# A minibinder against an antitoxin VbhA domain-containing protein

## The starting interface

The starting design was a 75-residue minibinder that laid its first and third helices against an antitoxin VbhA domain-containing protein from Cyanobacteriota, or possibly one domain of that protein. All structures, and all calls on whether binding rose, fell or held, were computed rather than measured.

Target sequence: MKISRPNAKNPTAEEIRELEKLKATIERATADGKVTRQELETIKALEWADGKISVQELELYRTLILEKIEKGELEYEW

Starting design: SPAENARLLRNLADIELEVLKLRKSGSGEKIRDYYDRHVRIFRKKYDSLNDDEKAVVDESIARMRAIVDRVIAAQ

Folding the sequences together gives this model.
Amino acid sequence: MKISRPNAKNPTAEEIRELEKLKATIERATADGKVTRQELETIKALEWADGKISVQELELYRTLILEKIEKGELEYEW
Amino acid sequence: SPAENARLLRNLADIELEVLKLRKSGSGEKIRDYYDRHVRIFRKKYDSLNDDEKAVVDESIARMRAIVDRVIAAQ
């Protein structure tokens, strides 16, 4: 399946700032190879901070958390 | 609506996490039942999604299906 992002090459400064903030929050929470339920809820709340969620934010969540849990690179406290 | 679609995508991420949790159980029947019950809404709503949203759903479904199939094959 091809992913299309017509606006991806020209993101606004605000969009970049929000993605960087989300990325930094995820990296901080997962730095020890573990993520707690509370940390994950905090990350999800940040994704909704402006009342919407972007495809780019979902892809960060998938790549930095879900995919790593699947591969055993990150441990989630159930 | 755009707001409804955003909520569906957030729910999809939660479903994928639960599929990963159920993988630890090793029960092919449990994980298949959960997967089938919870992806049904996305099949019903698929045509209302834009192309970027469809791509997200397709990837999540493919990842979850691969996990389900792997658990079933191993039991």

Helix 1 supplied most of the nonpolar contact. Binder L9 rested on target L58, R10 on target W48 and A13 on target Y61. Binder L17 and L20 covered a patch formed by target L40, L66, I69, E70, Y76 and W78, while binder K21 and K24 lay against that same W78. Salt bridges joined binder D14 to target K44 and binder E16 to target R62.

On helix 3, binder V56 touched target V55 and binder S60 hydrogen-bonded to target R62. Binder R63 and R70 paired with target E67 and E70, respectively. This design was the first reference, the standing best on which a round was built and against which it was judged.

## Around target W48, Y61 and R62

Round 1 tested R10K. Once it was made, the predicted interaction stayed about as it was in the reference. Lysine lay against target W48 as arginine had, and binder D52 picked up a contact with target V55. Both side chains offer a long aliphatic stem and a positive tip, which may explain why either suited the tryptophan ring. R10 was retained.

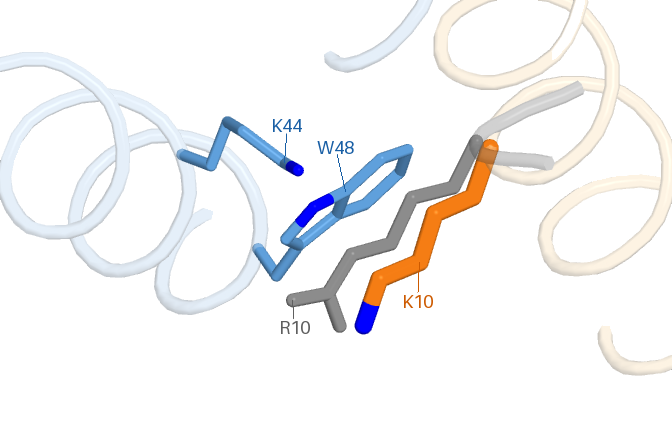
R10K beside target K44 and W48, with the old side chain in gray, the new one in orange and target residues in blue. Dashes in these pictures mark polar contacts in a single prediction; the text counts only contacts that most of the models share.

Round 2 introduced E59D into binder helix 3, and binding was predicted to improve. The glutamate had only grazed target R62, whereas the aspartate formed a salt bridge with it. The shorter side chain probably held the same charge in a better place. Nearby, binder D52 gained contact with target V55, and binder V56 shifted from target V55 to the target's own E59. This design became the reference.

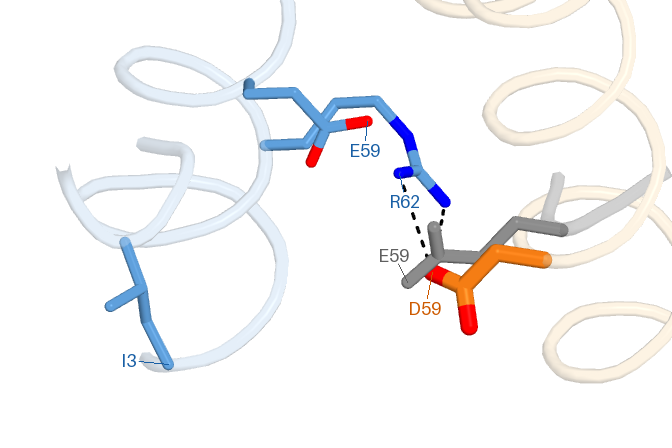
Binder substitution E59D with target I3, E59 and R62.

Round 3 tried R10Y+A13F on helix 1. With this pair, affinity was expected to stay roughly put. The tyrosine left target W48 for K44, E47, I53, L58 and Y61, hydrogen-bonding to E47, and the phenylalanine reached target L58 and L66 as well as Y61. However, binder E16 and L20 lost target L66, and binder D14 came near the like charge of target E41. Gains and losses may have cancelled, and neither substitution was kept.

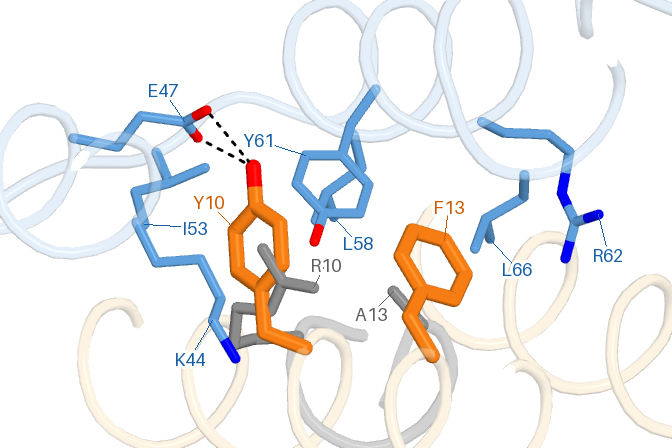
R10Y+A13F among target K44, E47, I53, L58, Y61 and L66.

Round 4 asked what would happen if A13G+N50S were made: binding, by prediction, would be improved. Alanine had rested on target Y61, while glycine only skimmed target L58, Y61 and L66. Binder position 50, in a loop, had no lasting target contact before or after. The contacts did not explain the gain, and neither substitution could be credited alone. Both entered the reference.

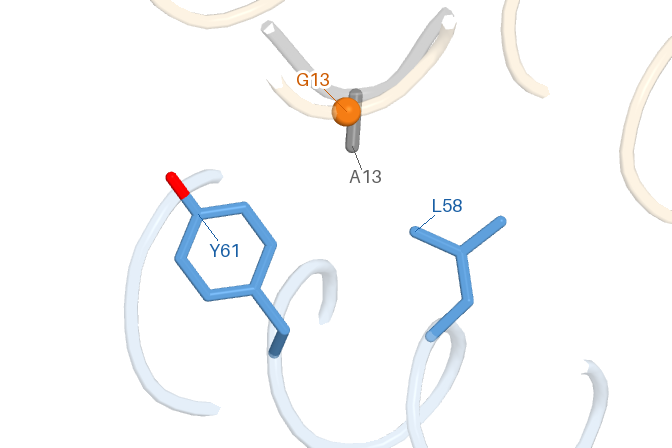
A13G facing target L58 and Y61.

## The patches at target L66 and L58

Round 5 evaluated L17I+D52E. Predicted verdict: a large loss. On helix 1, isoleucine kept the leucine's contacts with target L66, Y76 and W78 and added L40. On helix 3, the aspartate had lain against target R5 and V55, whereas glutamate made a salt bridge with R5 and left V55. Binder V56 also lost target E59. This round could not divide the blame between the substitutions, and the pair was dropped.

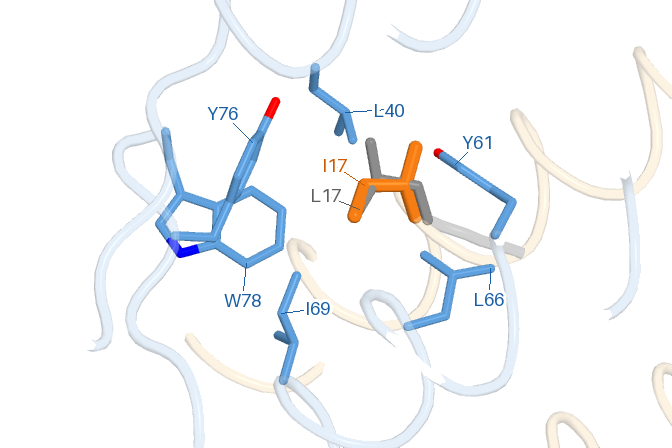
L17I surrounded by target L40, Y61, L66, I69, Y76 and W78.

Round 6 tested L9F+S60T. Once both were made, the modelled interaction was severely undermined. Binder L9, on helix 1, had touched target V55 and L58, but phenylalanine held only L58, perhaps because the rigid ring fitted less well. Binder position 60, on helix 3, brushed target R62 as either serine or threonine. Binder E16 lost its salt bridge to that arginine, while binder R10 gained one with target E41 but approached the positive target K44. The reference stood.

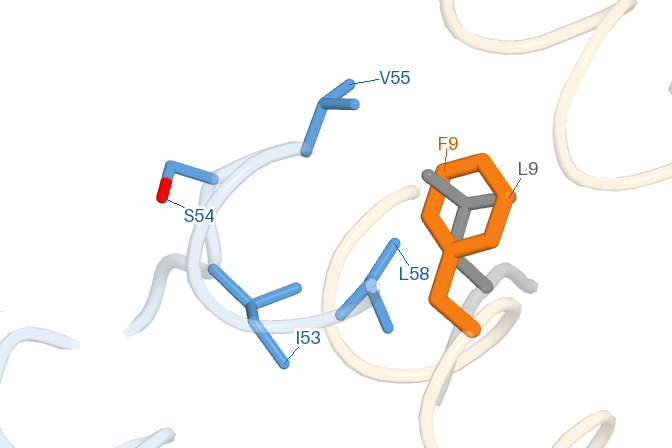
L9F beside target I53, S54, V55 and L58.

Round 7 introduced L9F+R10Y, and binding was predicted to weaken sharply. Phenylalanine again kept target L58 and gave up V55. Tyrosine stayed on target W48, added K44 and E47, and hydrogen-bonded to the backbone of K44 and W48. Elsewhere, binder L20 lost target L66, and binder V56 lost target L58 and E59. Suspicion fell on L9F, shared with the previous round, though it had not been isolated. Neither substitution was carried forward.

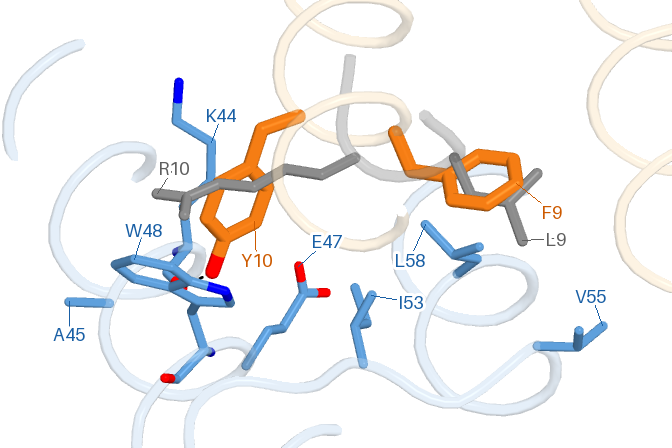
L9F+R10Y with target K44, E47, W48, I53, V55 and L58.

## Helix 1, on and off the contact face

Round 8 tried N11L+I15V. With these in place, affinity was expected to increase. Neither binder position made persistent contact with the target before or after, so the contacts offered no explanation. Leucine generally favors a helix more than asparagine does, and a steadier helix 1 was one possibility, but the two effects were not separated. Both joined the reference.

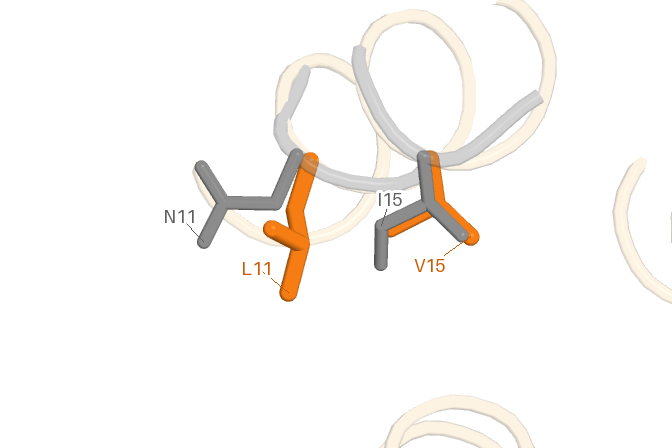
N11L+I15V on the binder, with no target residue near enough to be drawn.

Round 9 took L17I by itself. If this substitution were made, the prediction ran, binding would be compromised. Leucine and isoleucine both touched target L66, Y76 and W78, so the partners alone did not account for the loss. Isoleucine branches closer to the backbone, and that shape may have suited the patch or the helix less well. L17 stayed.

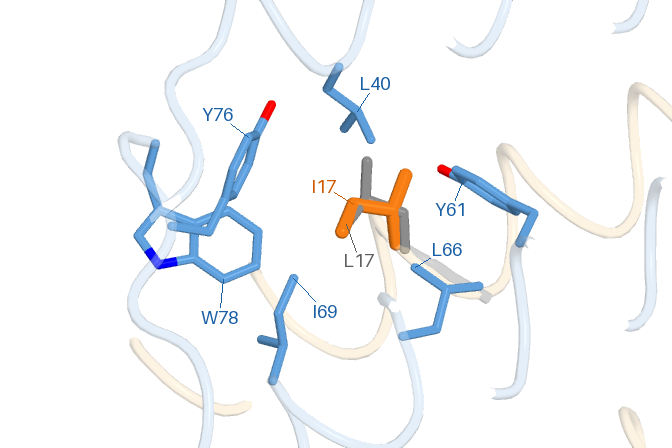
L17I near target L40, Y61, L66, I69, Y76 and W78.

## Target V55 and the edge at E70 and W78

Round 10 evaluated D52E alone. Computed verdict: neutral. Glutamate preserved the aspartate's contact with target V55 and added a hydrogen bond to target Q56. Such a bond may earn little when it replaces bonds to water. Together with round 9, this pointed to L17I as the likelier liability in round 5, although the reference had since changed and neither single substitution matched that large loss. D52 was retained.

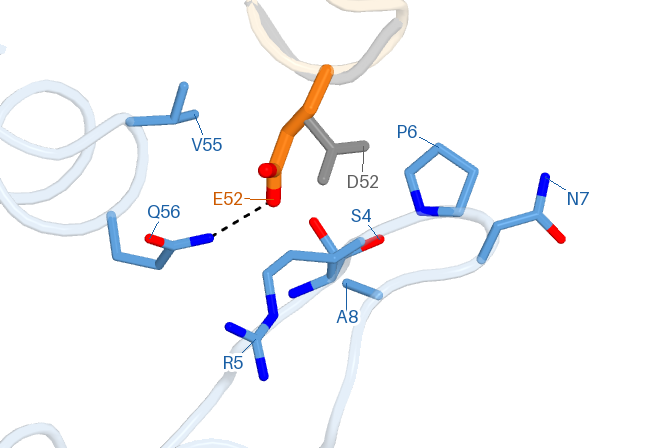
D52E with target R5, N7, A8, V55 and Q56.

Round 11 tested L9F+R23K. Once they were made, the predicted interaction was badly undermined. Binder L9 had spanned target I53, V55 and L58 in this reference, and phenylalanine retained only L58. Farther along helix 1, R23 had leaned on target E70 and hydrogen-bonded to its backbone, whereas the shorter lysine hardly reached it. Both sites lost contact, so either could have contributed. The pair was discarded.

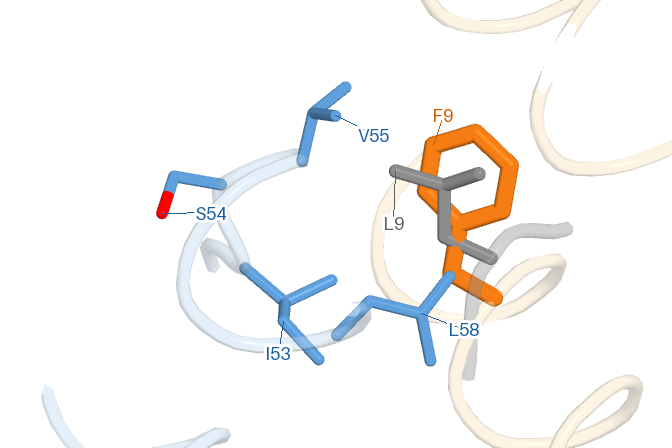
L9F next to target I53, S54, V55 and L58.

Round 12 introduced K21V+D52E, and binding was predicted to weaken greatly. Binder K21, on helix 1, had lain against target W78; valine touched target Y76 instead, and binder L17 and L20 lost the tryptophan too. Binder position 52 stayed on target V55. Because D52E alone had been neutral on this reference, K21V was the likely cause, perhaps because the long lysine helped hold target W78 against the leucines. The reference was unchanged.

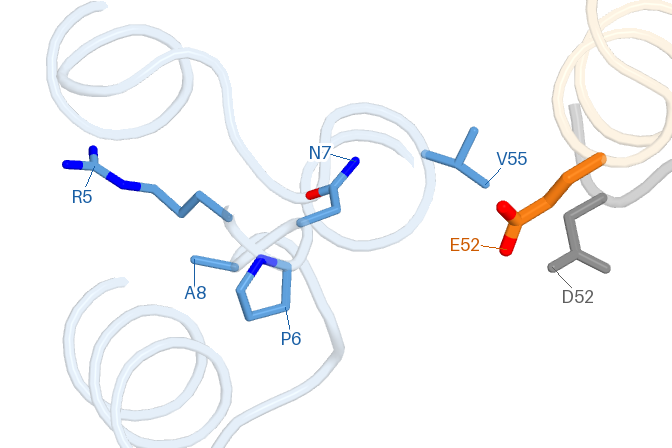
D52E beside target R5, P6, N7, A8 and V55.

Round 13 tried R10K+E53D. In that event, affinity was expected to fall steeply. Lysine kept target W48 but lacked the arginine's contact with target I53. On helix 3, E53 had reached target V55, while the shorter aspartate found no regular partner. The salt bridge from binder D59 to target R62 also disappeared, as did the contact of binder L20 with target W78. R10K had been tolerated in round 1, which cast suspicion on E53D, but that was on a different reference. Neither was kept.

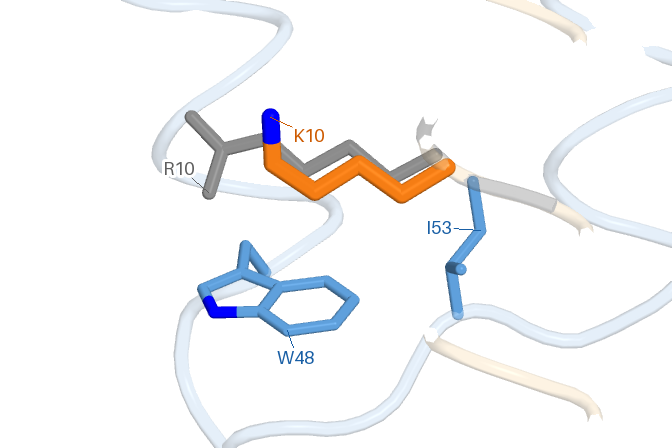
R10K facing target W48 and I53.

Round 14 considered E53Y. If it were made, modelled binding would be compromised. Tyrosine touched target V55 just as glutamate had, leaving the loss unexplained by contacts. The ring's bulk or the missing charge may have mattered, and round 13 hinted that charge without reach was not enough either. Binder E53 remained.

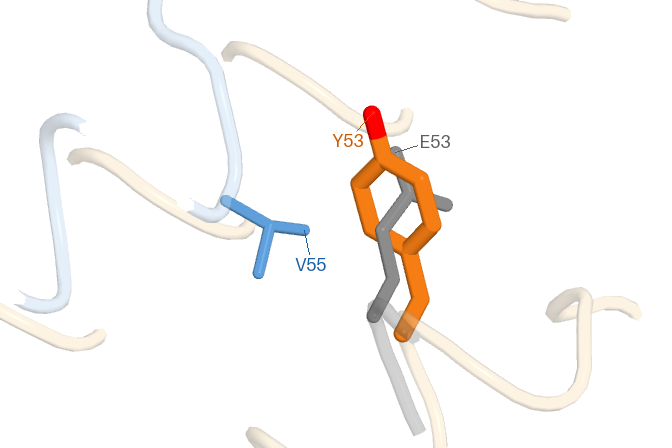
E53Y alongside target V55.

## Along the target from W48 to W78

Round 15 evaluated L9F+L17I. Predicted verdict: a large loss. Phenylalanine gave up target I53 and V55, and isoleucine traded target W78 for L40. Binder L20 also lost target L66 and W78, and binder E53 lost target V55. L17I alone had cost less on the same reference, so L9F appeared to add damage of its own. Both leucines were retained.

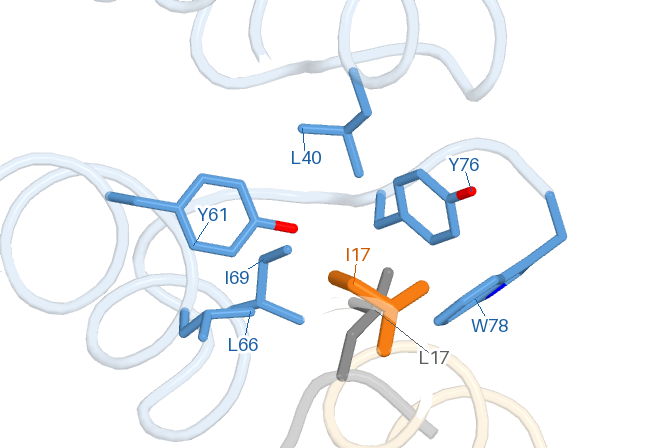
L17I amid target L40, Y61, L66, I69, Y76 and W78.

Round 16 tested L9F+L20F. Once both were made, the computed interaction was severely undermined. Binder L9 had covered target I53, V55 and L58, and binder L20 had covered target L66, I69, E70 and W78. The variant could not be placed reliably on the target, so no new contacts could be read. The larger rings may have kept helix 1 from seating. The reference stood.

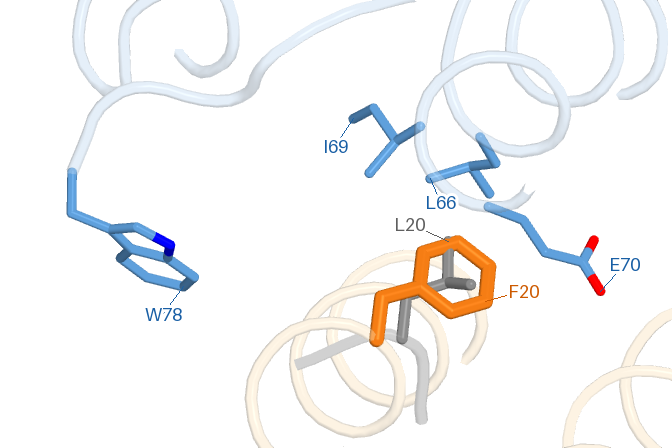
L20F with target L66, I69, E70 and W78.

Round 17 introduced R10I+L20R, and binding was predicted to become much weaker. The pair removed the arginine that had lain on target W48 and I53 and put a charge where leucine had met a mostly nonpolar patch. Either change could plausibly have disrupted the fit, but the bound arrangement was too uncertain to tell. Neither was adopted.

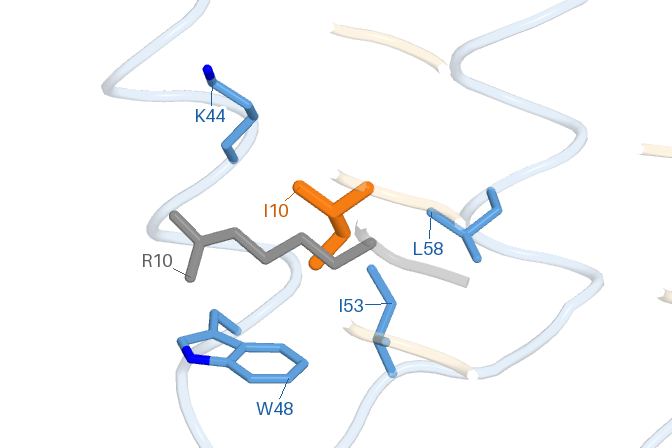
R10I near target K44, W48, I53 and L58.

Round 18 tried R10Q+I67R. With this pair, affinity was expected to decrease. Glutamine held target W48 but lost I53. On helix 3, I67 had rested against target E70; arginine formed a salt bridge with it and touched target L66. Some contacts appeared elsewhere, but binder R7, L20 and R23 no longer lay against target W48, W78 and E70, respectively. The gains apparently did not cover the losses, and neither substitution could be singled out. The pair was dropped.

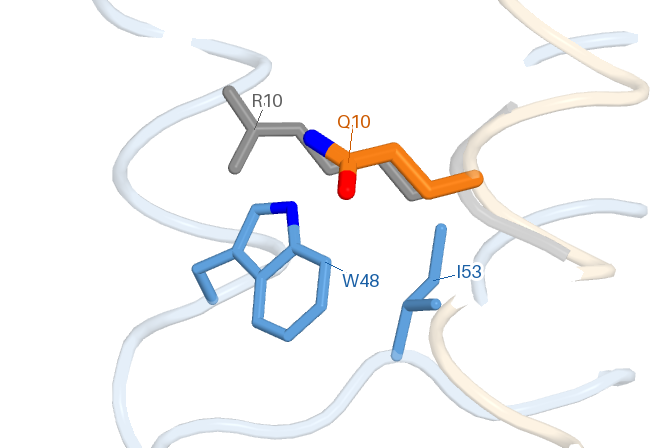
R10Q beside target W48 and I53.

## The interface as a whole

The best design was the reference established in round 8, carrying N11L+A13G+I15V+N50S+E59D. It was predicted to bind far better than the start, and its interface was modelled with confidence.

Final design: SPAENARLLRLLGDVELEVLKLRKSGSGEKIRDYYDRHVRIFRKKYDSLSDDEKAVVDDSIARMRAIVDRVIAAQ

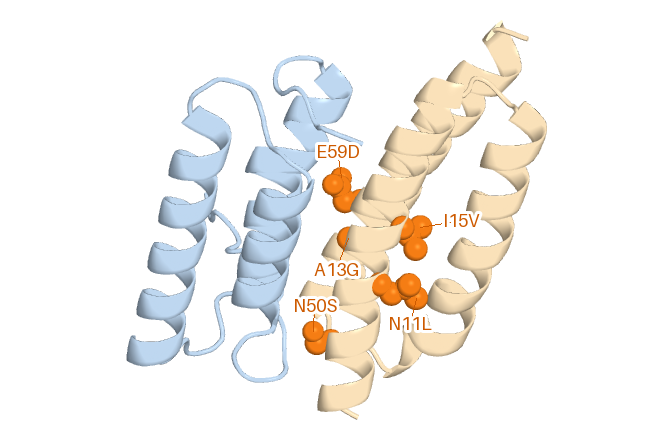
The whole final complex, with the target in pale blue, the binder in pale orange and the side chains that differ from the start as orange spheres.

The predictions favored a binder whose helix 1 presented three leucines: L9 to target I53, V55 and L58, and L17 and L20 to the patch around target L66 and W78. Long, positive side chains flanked them, with binder R7 and R10 on target W48, binder K21 and K24 on target W78, and binder R23 at target E70. On helix 3, binder D52, E53 and V56 gathered around target V55.

Complementary charges completed the favored interface. Binder D14 met target K44, binder E16 and D59 met target R62, and binder R63 and R70 met target E67 and E70. Aspartate at binder position 59 was the only predicted gain traced to one substitution; A13G+N50S and N11L+I15V were favored only as pairs.

The predictions argued against isoleucine at binder position 17 and tyrosine at 53. From paired substitutions, they also argued against phenylalanine at 9 and valine at 21, and less certainly against aspartate at 53 or a ring or charge at 20. Lysine at 10 and glutamate at 52 were each tolerated alone. Overall, they favored keeping the leucines' shape and placing charges precisely over adding bulk or extra contacts.